# Shaping an antibody Fv against the toxin CcdB

The target is the toxin CcdB from Sphingomonadales, and the binder is an antibody Fv.

Target sequence: MARFDYYAMPDGSGFWVDCQTELMEHYATRFVAPLVPSEDAPKPSATPLNPRFEIAGRDYELLTQFAGTIPVSELGRPVGTLESQRYAIINALDFLISGV

Starting design: VH: QVQLVQSGAEVKKPGASVKVSCKASGYSFTGYAMHWVRQAPGQGLEWMGEIFPAMGLTNYNEKFNTRVTMTRDTSTSTVYMELSSLRSEDTAVYYCVLLIETETGELKSYWGQGTTVTVSS VL: DIQLTQSPSFLSASVGDRVTITCSASTSISKLEWYQQKPGKAPKLLIYTVSNLQSGVPSRFSGSGSGTEFTLTISSLQPEDFATYYCHQHTFLGATFGQGTKLEIK

Predicted starting complex, target first:
């Protein structure tokens, strides 16, 4: 498991994005944010809080304001990674925490 | 092997509160949102809200937002739905509901046995 | 909130008929479920993700649609199909049921 890997939500409504540093990999929980199809996201979206990503030709939106912790045992196998877009995710988290 | 077992029937007066429990087994409790759905006699299905047990996050139907509270106890794998300021139109069967998507993408739907709440003056 | 409106609310048909029930969403949605409920029982999932049959559901049931308009079709109505049918959607933010379509056999 690596930072910015994403995992299918059990009910098929989207993905959990792992936002937690590998430095804390030994912890029993991961800090995650939901990633949902853009059509399902609440409107209006807020930049930089809710960045968008294309996965397999479909648009998704990160719902940073719904971030929380999930036990590692609940995540399963990763579906893919958003490592290449890590700065958009980091900026969203910084905006949530500090407002800038 | 997934089982959702709800608490027994309740009879309440208008203005009271009711708290229905749903004990879950046969899956990883904290990984799945639990939904609550009600059905008044002769009426349709009405989604009331959901709780994500791991973080305690709740989403409520706007209709019930001021009167419903959903909680969980992870040590007993139990979720609770409390409805306050009861009215006669709250007479219904209340279900807890679990949705699970399999690795092949098939959606499975699991329903508790239902809890009848009767609100009468 | 996403609203689902079913049509018709009540339907009477004969054994062997082709029956179609529609579900309109207030906004575009990506997934839709169909449930069957018989009196005194919890609803049973028939179709998930618009068009996929749940295991054990007879092939006479089918689903279609996209965007805001979805349909459930029973190609040759059987006596055991006498029930109420609900469309349903769920997202991370919540879920909604249509108001239901009661299907009676003439």
């Amino acid at each position: 498991m690596a930072r910015f890997d994403y995992y299918a939500m059990p009910d098929g409504s989207g993905f959990w994005v792992d936002c937690q540093t590998e430095l804390m990999e030994h912890y029993a929980t991961r800090f995650v944010a939901p990633l949902v199809p853009s059509e399902d996201a609440p409107k209006p979206s807020a930049t930089p809080l809710n960045p968008r990503f294309e996965i397999a030709g479909r648009d998704y939106e990160l719902l940073t304001q719904f971030a929380g912790t999930i036990p590692v045992s609940e995540l399963g196998r990763p579906v893919g990674t958003l490592e290449s877009q890590r700065y958009a995710i980091i900026n969203a988290l910084d905006f949530l925490i500090s407002g800038v | 092997q997934v089982q959702l077992v709800q608490s027994g029937a309740e009879v309440k007066k208008p203005g009271a509160s009711v708290k229905v429990s749903c004990k879950a087994s046969g899956y990883s409790f904290t990984g799945y949102a639990m939904h609550w759905v009600r059905q008044a006699p002769g009426q349709g299905l009405e989604w009331m809200g959901e709780i994500f047990p791991a973080m305690g996050l709740t989403n409520y139907n706007e209709k019930f937002n001021t009167r419903v509270t959903m909680t969980r106890d992870t040590s007993t794998s139990t979720v609770y739905m409390e409805l306050s300021s009861l009215r006669s139109e709250d007479t219904a069967v209340y279900y807890c509901v679990l949705l699970i998507e399999t690795e092949t993408g098939e959606l499975k739907s699991y329903w508790g046995q239902g809890t009848t709440v009767t609100v009468s003056s | 909130d996403i609203q689902l409106t079913q049509s018709p609310s009540f339907l009477s048909a004969s054994v062997g008929d082709r029956v179609t029930i529609t579900c309109s969403a207030s906004t575009s949605i990506s997934k839709l479920e169909w449930y069957q409920q018989k009196p005194g029982k919890a609803p049973k999932l028939l179709i998930y993700t618009v068009s996929n049959l749940q295991s054990g559901v007879p092939s006479r049931f089918s689903g279609s649609g996209s965007g805001t308009e979805f349909t459930l079709t029973i190609s040759s109505l059987q006596p055991e199909d006498f029930a109420t049918y609900y469309c349903h959607q769920h997202t991370f933010l919540g879920a909604t049921f249509g108001q239901g379509t009661k299907l009676e056999i003439k």

All structures and binding outcomes here are computed, and none is an experimental finding. Binder residues carry H: or L: for the heavy or light chain, and target residues have no prefix. Numbering runs sequentially along each chain, without an antibody numbering scheme.

In the starting design, L:Phe92 rests in a hydrophobic patch formed by Met9, Trp16, Pro34, Val36, Leu63 and Phe66. Beside it, H:Met55 lies against Trp16 and Ile70, while H:Leu57 and L:Leu93 meet Phe66. H:Glu101, L:His90 and L:Lys31 hydrogen-bond to the backbone of a target loop, at Pro10, Asp11 and Gly12 respectively. CDR-H1 adds hydrogen bonds to Glu74.

## 1. L:Ile29→Arg/L:Ser30→Arg

Should the binder carry these two CDR-L1 arginines, its affinity is predicted to rise sharply. L:Ile29 has no stable contact, whereas L:Arg29 forms a salt bridge with Asp40 and a hydrogen bond to the Glu39 backbone. Position L:30 trades a hydrogen bond to Arg58 for a salt bridge with Glu39, and lies against Arg58 despite their like charges. H:Met55 also gains contact with Gly68.

Complementing the acidic pair probably outweighs the repulsion, though neither arginine can be credited alone. Both carry forward.

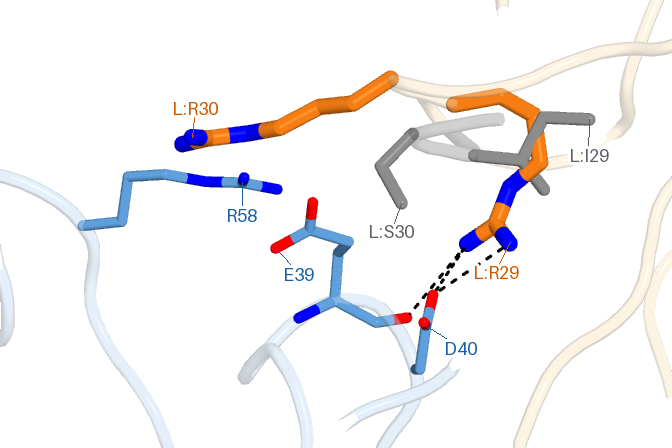
L:Ile29→Arg/L:Ser30→Arg beside Glu39, Asp40 and Arg58, with old side chains gray, new ones orange and target residues blue. Here and below, any dashes link polar atoms that lie close in one sampled model; some don't hold up in repeat predictions, and the text doesn't count them.

## 2. H:Leu57→Glu/L:Phe92→Tyr

This pair of substitutions makes the Fv bind far worse in the prediction. Both original residues touch Phe66, and the mutant cannot be placed reliably on the target. Bringing a charge and a hydroxyl to a nonpolar surface plausibly carries a desolvation cost, but their effects cannot be separated. Neither is kept.

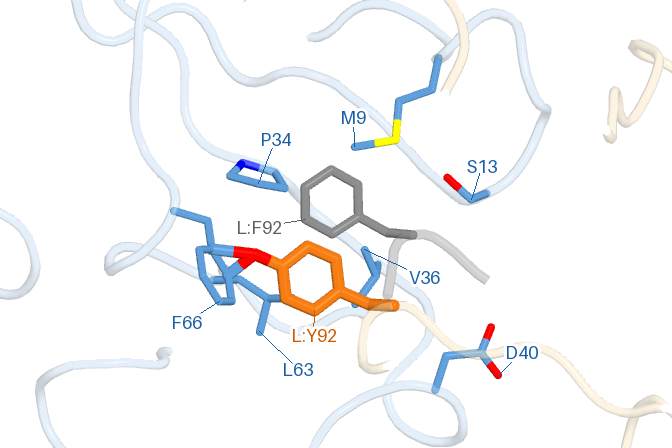
L:Phe92→Tyr among target residues including Met9, Pro34, Val36, Leu63 and Phe66.

## 3. H:Leu57→Ile/L:Lys31→Asn

With isoleucine in CDR-H2 and asparagine in CDR-L1, predicted binding goes down steeply. H:Ile57 only grazes Phe66, where leucine sits snugly. L:Asn31 lacks lysine's hydrogen bond to the Gly12 backbone, and H:Glu101 loses its Gly12 contact too. Altered branching and shorter reach may both contribute, and the mutant is dropped.

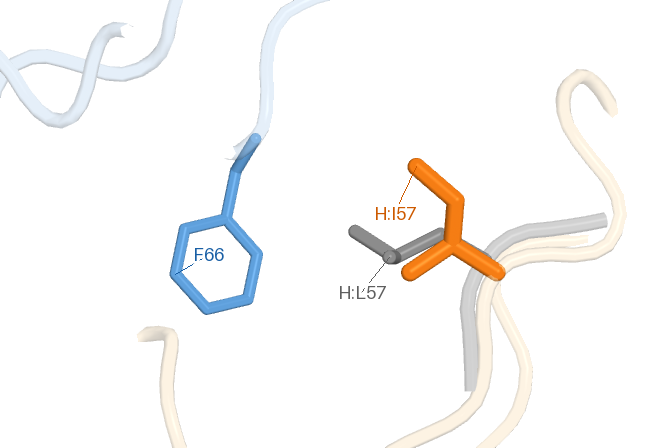
H:Leu57→Ile beside Phe66.

## 4. H:Leu57→Lys/H:Asn59→Arg

With these CDR-H2 substitutions, the mutant is predicted to rank alongside the best design so far. H:Lys57 largely gives up Phe66, but H:Arg59 settles against that ring, which asparagine hardly reaches. L:Arg30 gains contacts with Pro37 and Asp59, while H:Met55 loses Trp16 and Gly68, and L:Phe92 loses Leu63. The gains and losses may cancel. The pair is not adopted.

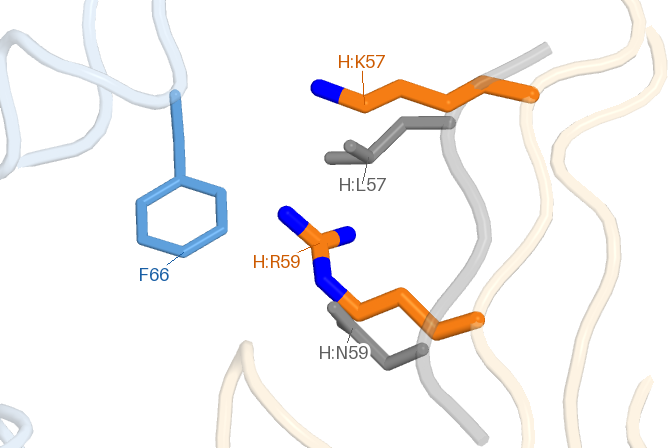
H:Leu57→Lys/H:Asn59→Arg beside Phe66.

## 5. H:Tyr32→Trp

With tryptophan at this CDR-H1 position, modelled binding is enhanced. Tyrosine touches only Pro10. The larger indole also covers Met9, Asp11 and Trp16 and hydrogen-bonds to Asp11. This broader contact seems to outweigh the separation of L:Phe92 from Leu63, and H:Trp32 carries forward.

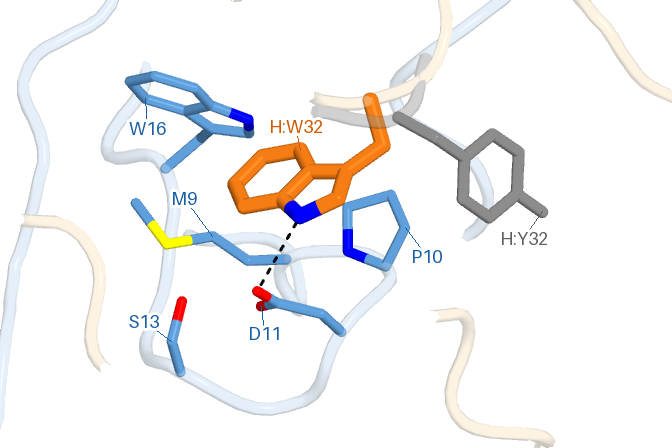
H:Tyr32→Trp with Met9, Pro10, Asp11, Ser13 and Trp16.

## 6. H:Lys108→Val

Were the binder to take on this CDR-H3 valine, the expected result would be essentially no change in binding. Neither side chain makes lasting contact with the target, so removing the charge probably matters little to the interface. Lysine stays.

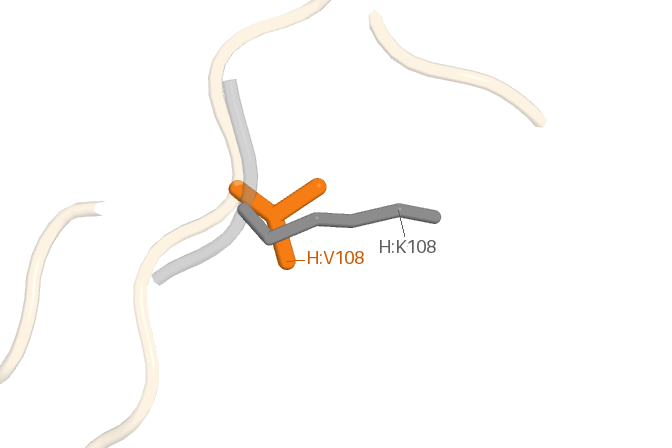
H:Lys108→Val, with no target residue close enough to draw.

## 7. H:Ile100→Gln

Should CDR-H3 carry glutamine here, predicted affinity will hold about steady. Both residues merely brush Pro10 and Asp11, which may explain why polarity makes so little difference. Isoleucine is retained.

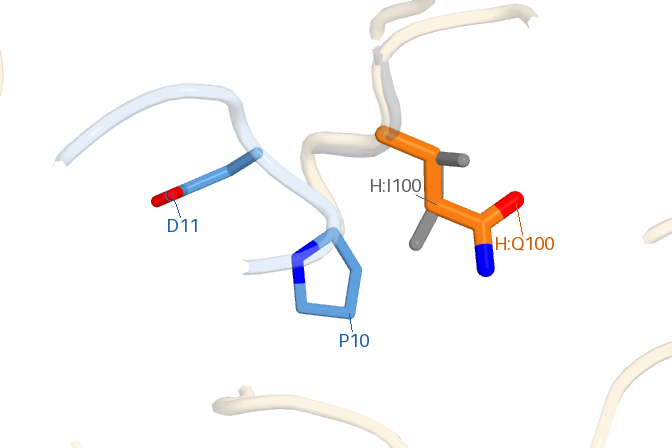
H:Ile100→Gln near Pro10 and Asp11.

## 8. L:Thr91→Leu

Leucine at this CDR-L3 position is predicted to make the Fv bind much worse. Threonine lies against Asp40, the partner of L:Arg29, and the mutant has no dependable modelled placement. A larger, nonpolar side chain might crowd that carboxylate or shield it from water. Threonine stays.

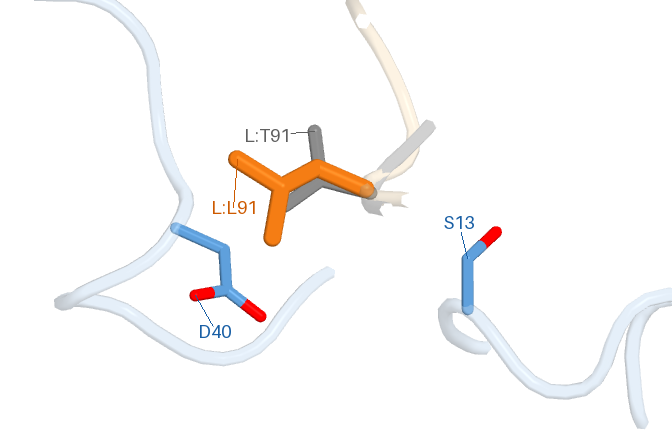
L:Thr91→Leu with Ser13 and Asp40.

## 9. L:Ser28→Asp

With aspartate at this CDR-L1 position, computed binding stays roughly where it is. Like serine, it scarcely meets Glu39, so the added negative charge is probably too peripheral to repel much. It is not carried forward.

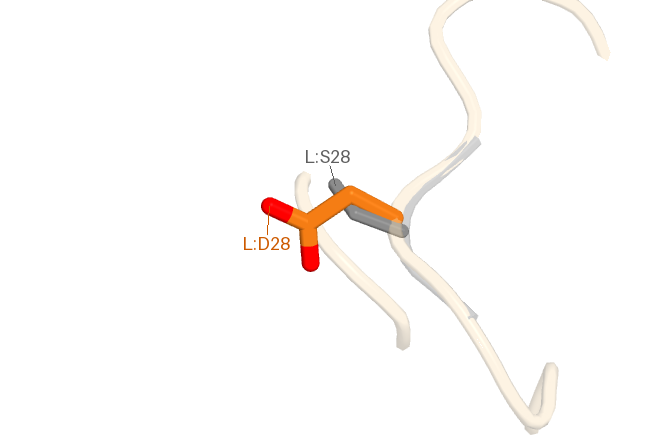
L:Ser28→Asp, with no target residue near enough to show.

## 10. H:Leu99→Phe/L:Arg29→Ser

With this pair, the mutant is predicted to rank far below the best design so far. Serine cannot make the L:Arg29 salt bridge to Asp40, and phenylalanine adds bulk in CDR-H3, where leucine only skims Pro10 and Asp11. No trustworthy bound arrangement emerges, so either substitution or both could be responsible. Both are discarded.

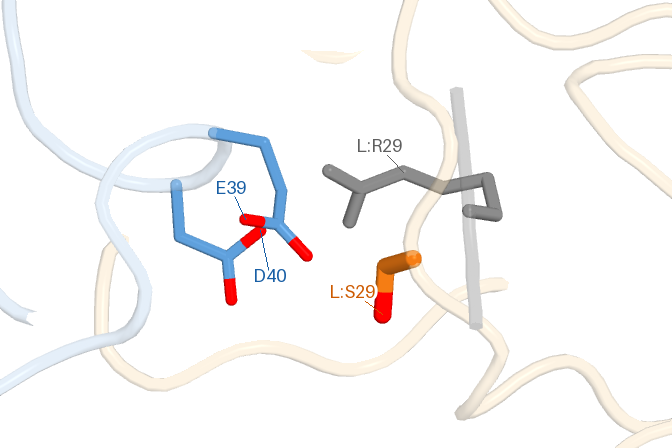
L:Arg29→Ser laid onto the earlier design's pose, near Glu39 and Asp40.

## 11. H:Trp32→Asn

With asparagine replacing the tryptophan, predicted binding is enhanced. H:Asn32 touches only Pro10, giving up Met9, Asp11 and Trp16, so its own contacts do not explain the gain. Nearby, H:Thr30 gains a backbone hydrogen bond to Glu74, H:Gly31 gains one to Trp16, and H:Phe52 meets Trp16, although H:Ser28 loses its bond to Glu74.

One reading is that tryptophan improves on tyrosine through direct contact, while the smaller asparagine does better still by letting its neighbors settle against the target. H:Asn32 carries forward.

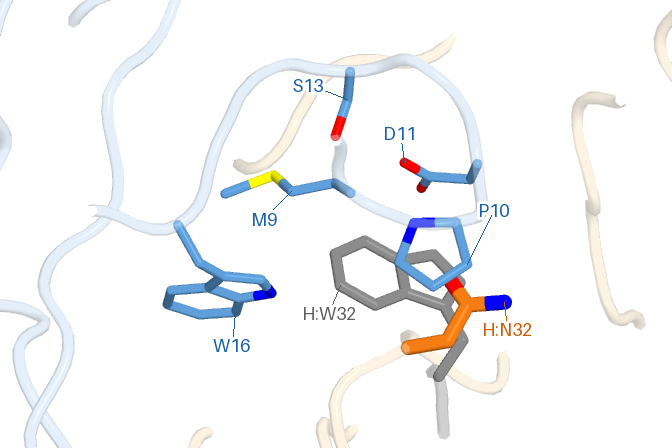
H:Trp32→Asn with Met9, Pro10, Asp11, Ser13 and Trp16.

## 12. L:Lys31→Ile

Were CDR-L1 to take on isoleucine here, the predicted result would be a large loss of binding. The mutant's position on the target is uncertain, but an isoleucine side chain cannot donate lysine's hydrogen bond to the Gly12 backbone, which is a likely cause. Lysine stays.

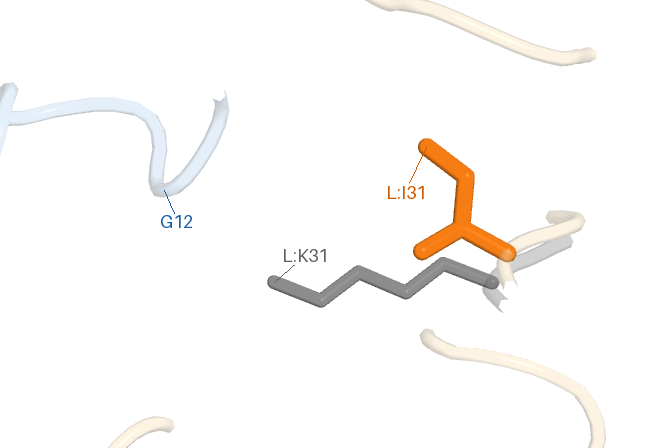
L:Lys31→Ile laid onto the earlier design's pose, beside Gly12.

## 13. L:Lys31→Tyr

Should the same position carry tyrosine, affinity is expected to fall sharply. Despite its hydroxyl, tyrosine makes no hydrogen bond to Gly12 and hardly contacts it. The H:Gly31 bond to Trp16 and the H:Glu101 contact with Asp11 also disappear. Together with the isoleucine and asparagine mutants, this suggests that the site favors a long, flexible, charged donor. Lysine is again retained.

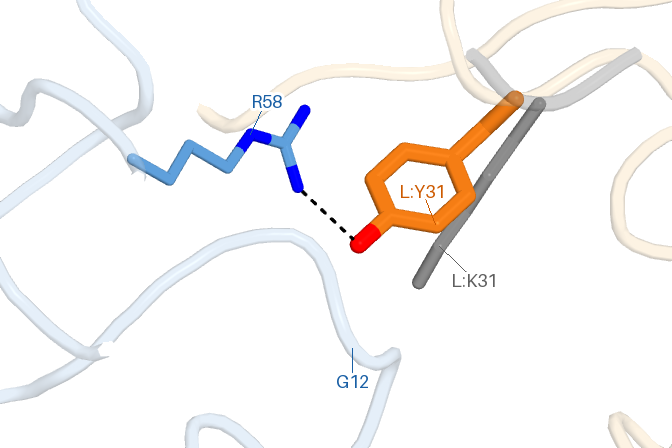
L:Lys31→Tyr with Gly12 and Arg58.

## 14. H:Thr30→Val

Valine at this CDR-H1 position makes the Fv bind worse in the model. It resembles threonine in shape but has a methyl in place of the hydroxyl. It rests against Pro71 and Glu74 without threonine's side-chain and backbone hydrogen bonds to Glu74, and H:Gly31 loses its bond to Trp16. H:Ser28 regains its bond to Glu74, apparently too little to compensate. Threonine stays.

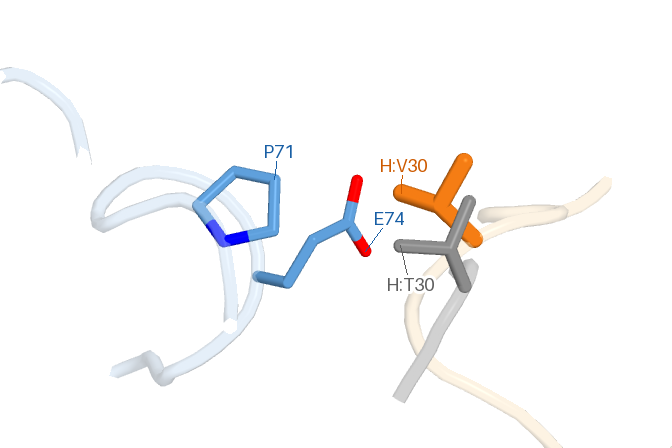
H:Thr30→Val beside Pro71 and Glu74.

## 15. L:Arg29→Ile/L:Arg30→Ser

With these starting residues restored, predicted binding goes down. L:Ser30 recovers its hydrogen bond to Arg58 and removes the like-charge pairing, but L:Ile29 offers Asp40 no salt bridge, and H:Glu101 loses contact with Asp11. The arginines no longer bond to Glu39 in the best design so far, so Asp40 is the likelier source of their advantage. Both are kept.

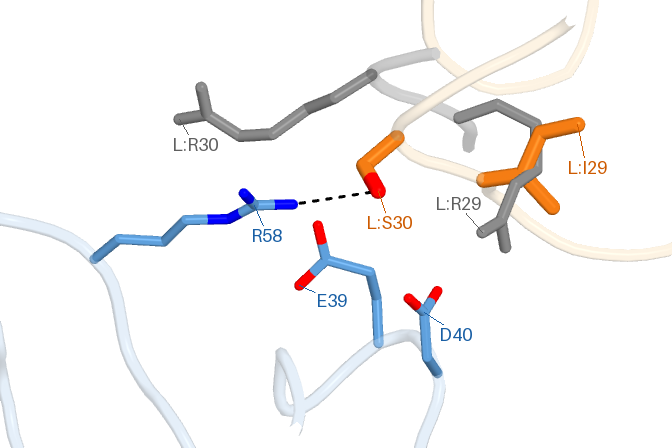
L:Arg29→Ile/L:Arg30→Ser with Glu39, Asp40 and Arg58.

## What this target wants from a binder

The best design overall is mutant 11, which carries H:Tyr32→Asn/L:Ile29→Arg/L:Ser30→Arg relative to the start. It is predicted to bind far better than the starting design, with a confidently modelled interface.

Final design: VH: QVQLVQSGAEVKKPGASVKVSCKASGYSFTGNAMHWVRQAPGQGLEWMGEIFPAMGLTNYNEKFNTRVTMTRDTSTSTVYMELSSLRSEDTAVYYCVLLIETETGELKSYWGQGTTVTVSS VL: DIQLTQSPSFLSASVGDRVTITCSASTSRRKLEWYQQKPGKAPKLLIYTVSNLQSGVPSRFSGSGSGTEFTLTISSLQPEDFATYYCHQHTFLGATFGQGTKLEIK

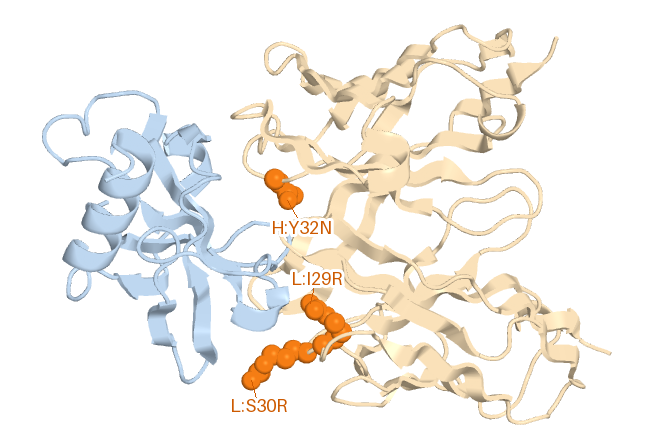
The final complex, with the target pale blue, the binder pale orange and side chains that differ from the start as orange spheres.

The predictions favor a nonpolar center, with L:Phe92, L:Leu93, H:Phe52, H:Met55 and H:Leu57 covering the surface around Trp16 and Phe66. Around it they favor specific polar partners: arginines at L:29 and L:30 by the acidic patch, lysine at L:31 for the Gly12 backbone, and threonines at H:30 for Glu74 and at L:91 beside Asp40. At H:32, asparagine ranks above tryptophan, and tryptophan above tyrosine, so a residue's own contacts are an incomplete guide. H:Glu101 and L:His90 hold the target loop's backbone, though neither is varied.

The predictions argue against replacing L:Lys31 or putting a nonpolar residue in place of either threonine. They also disfavor the H:Glu57 and L:Tyr92 pair at the hydrophobic patch, although lysine at H:57 is tolerated alongside H:Arg59. The substitutions tried at the peripheral positions H:100, H:108 and L:28 make little predicted difference.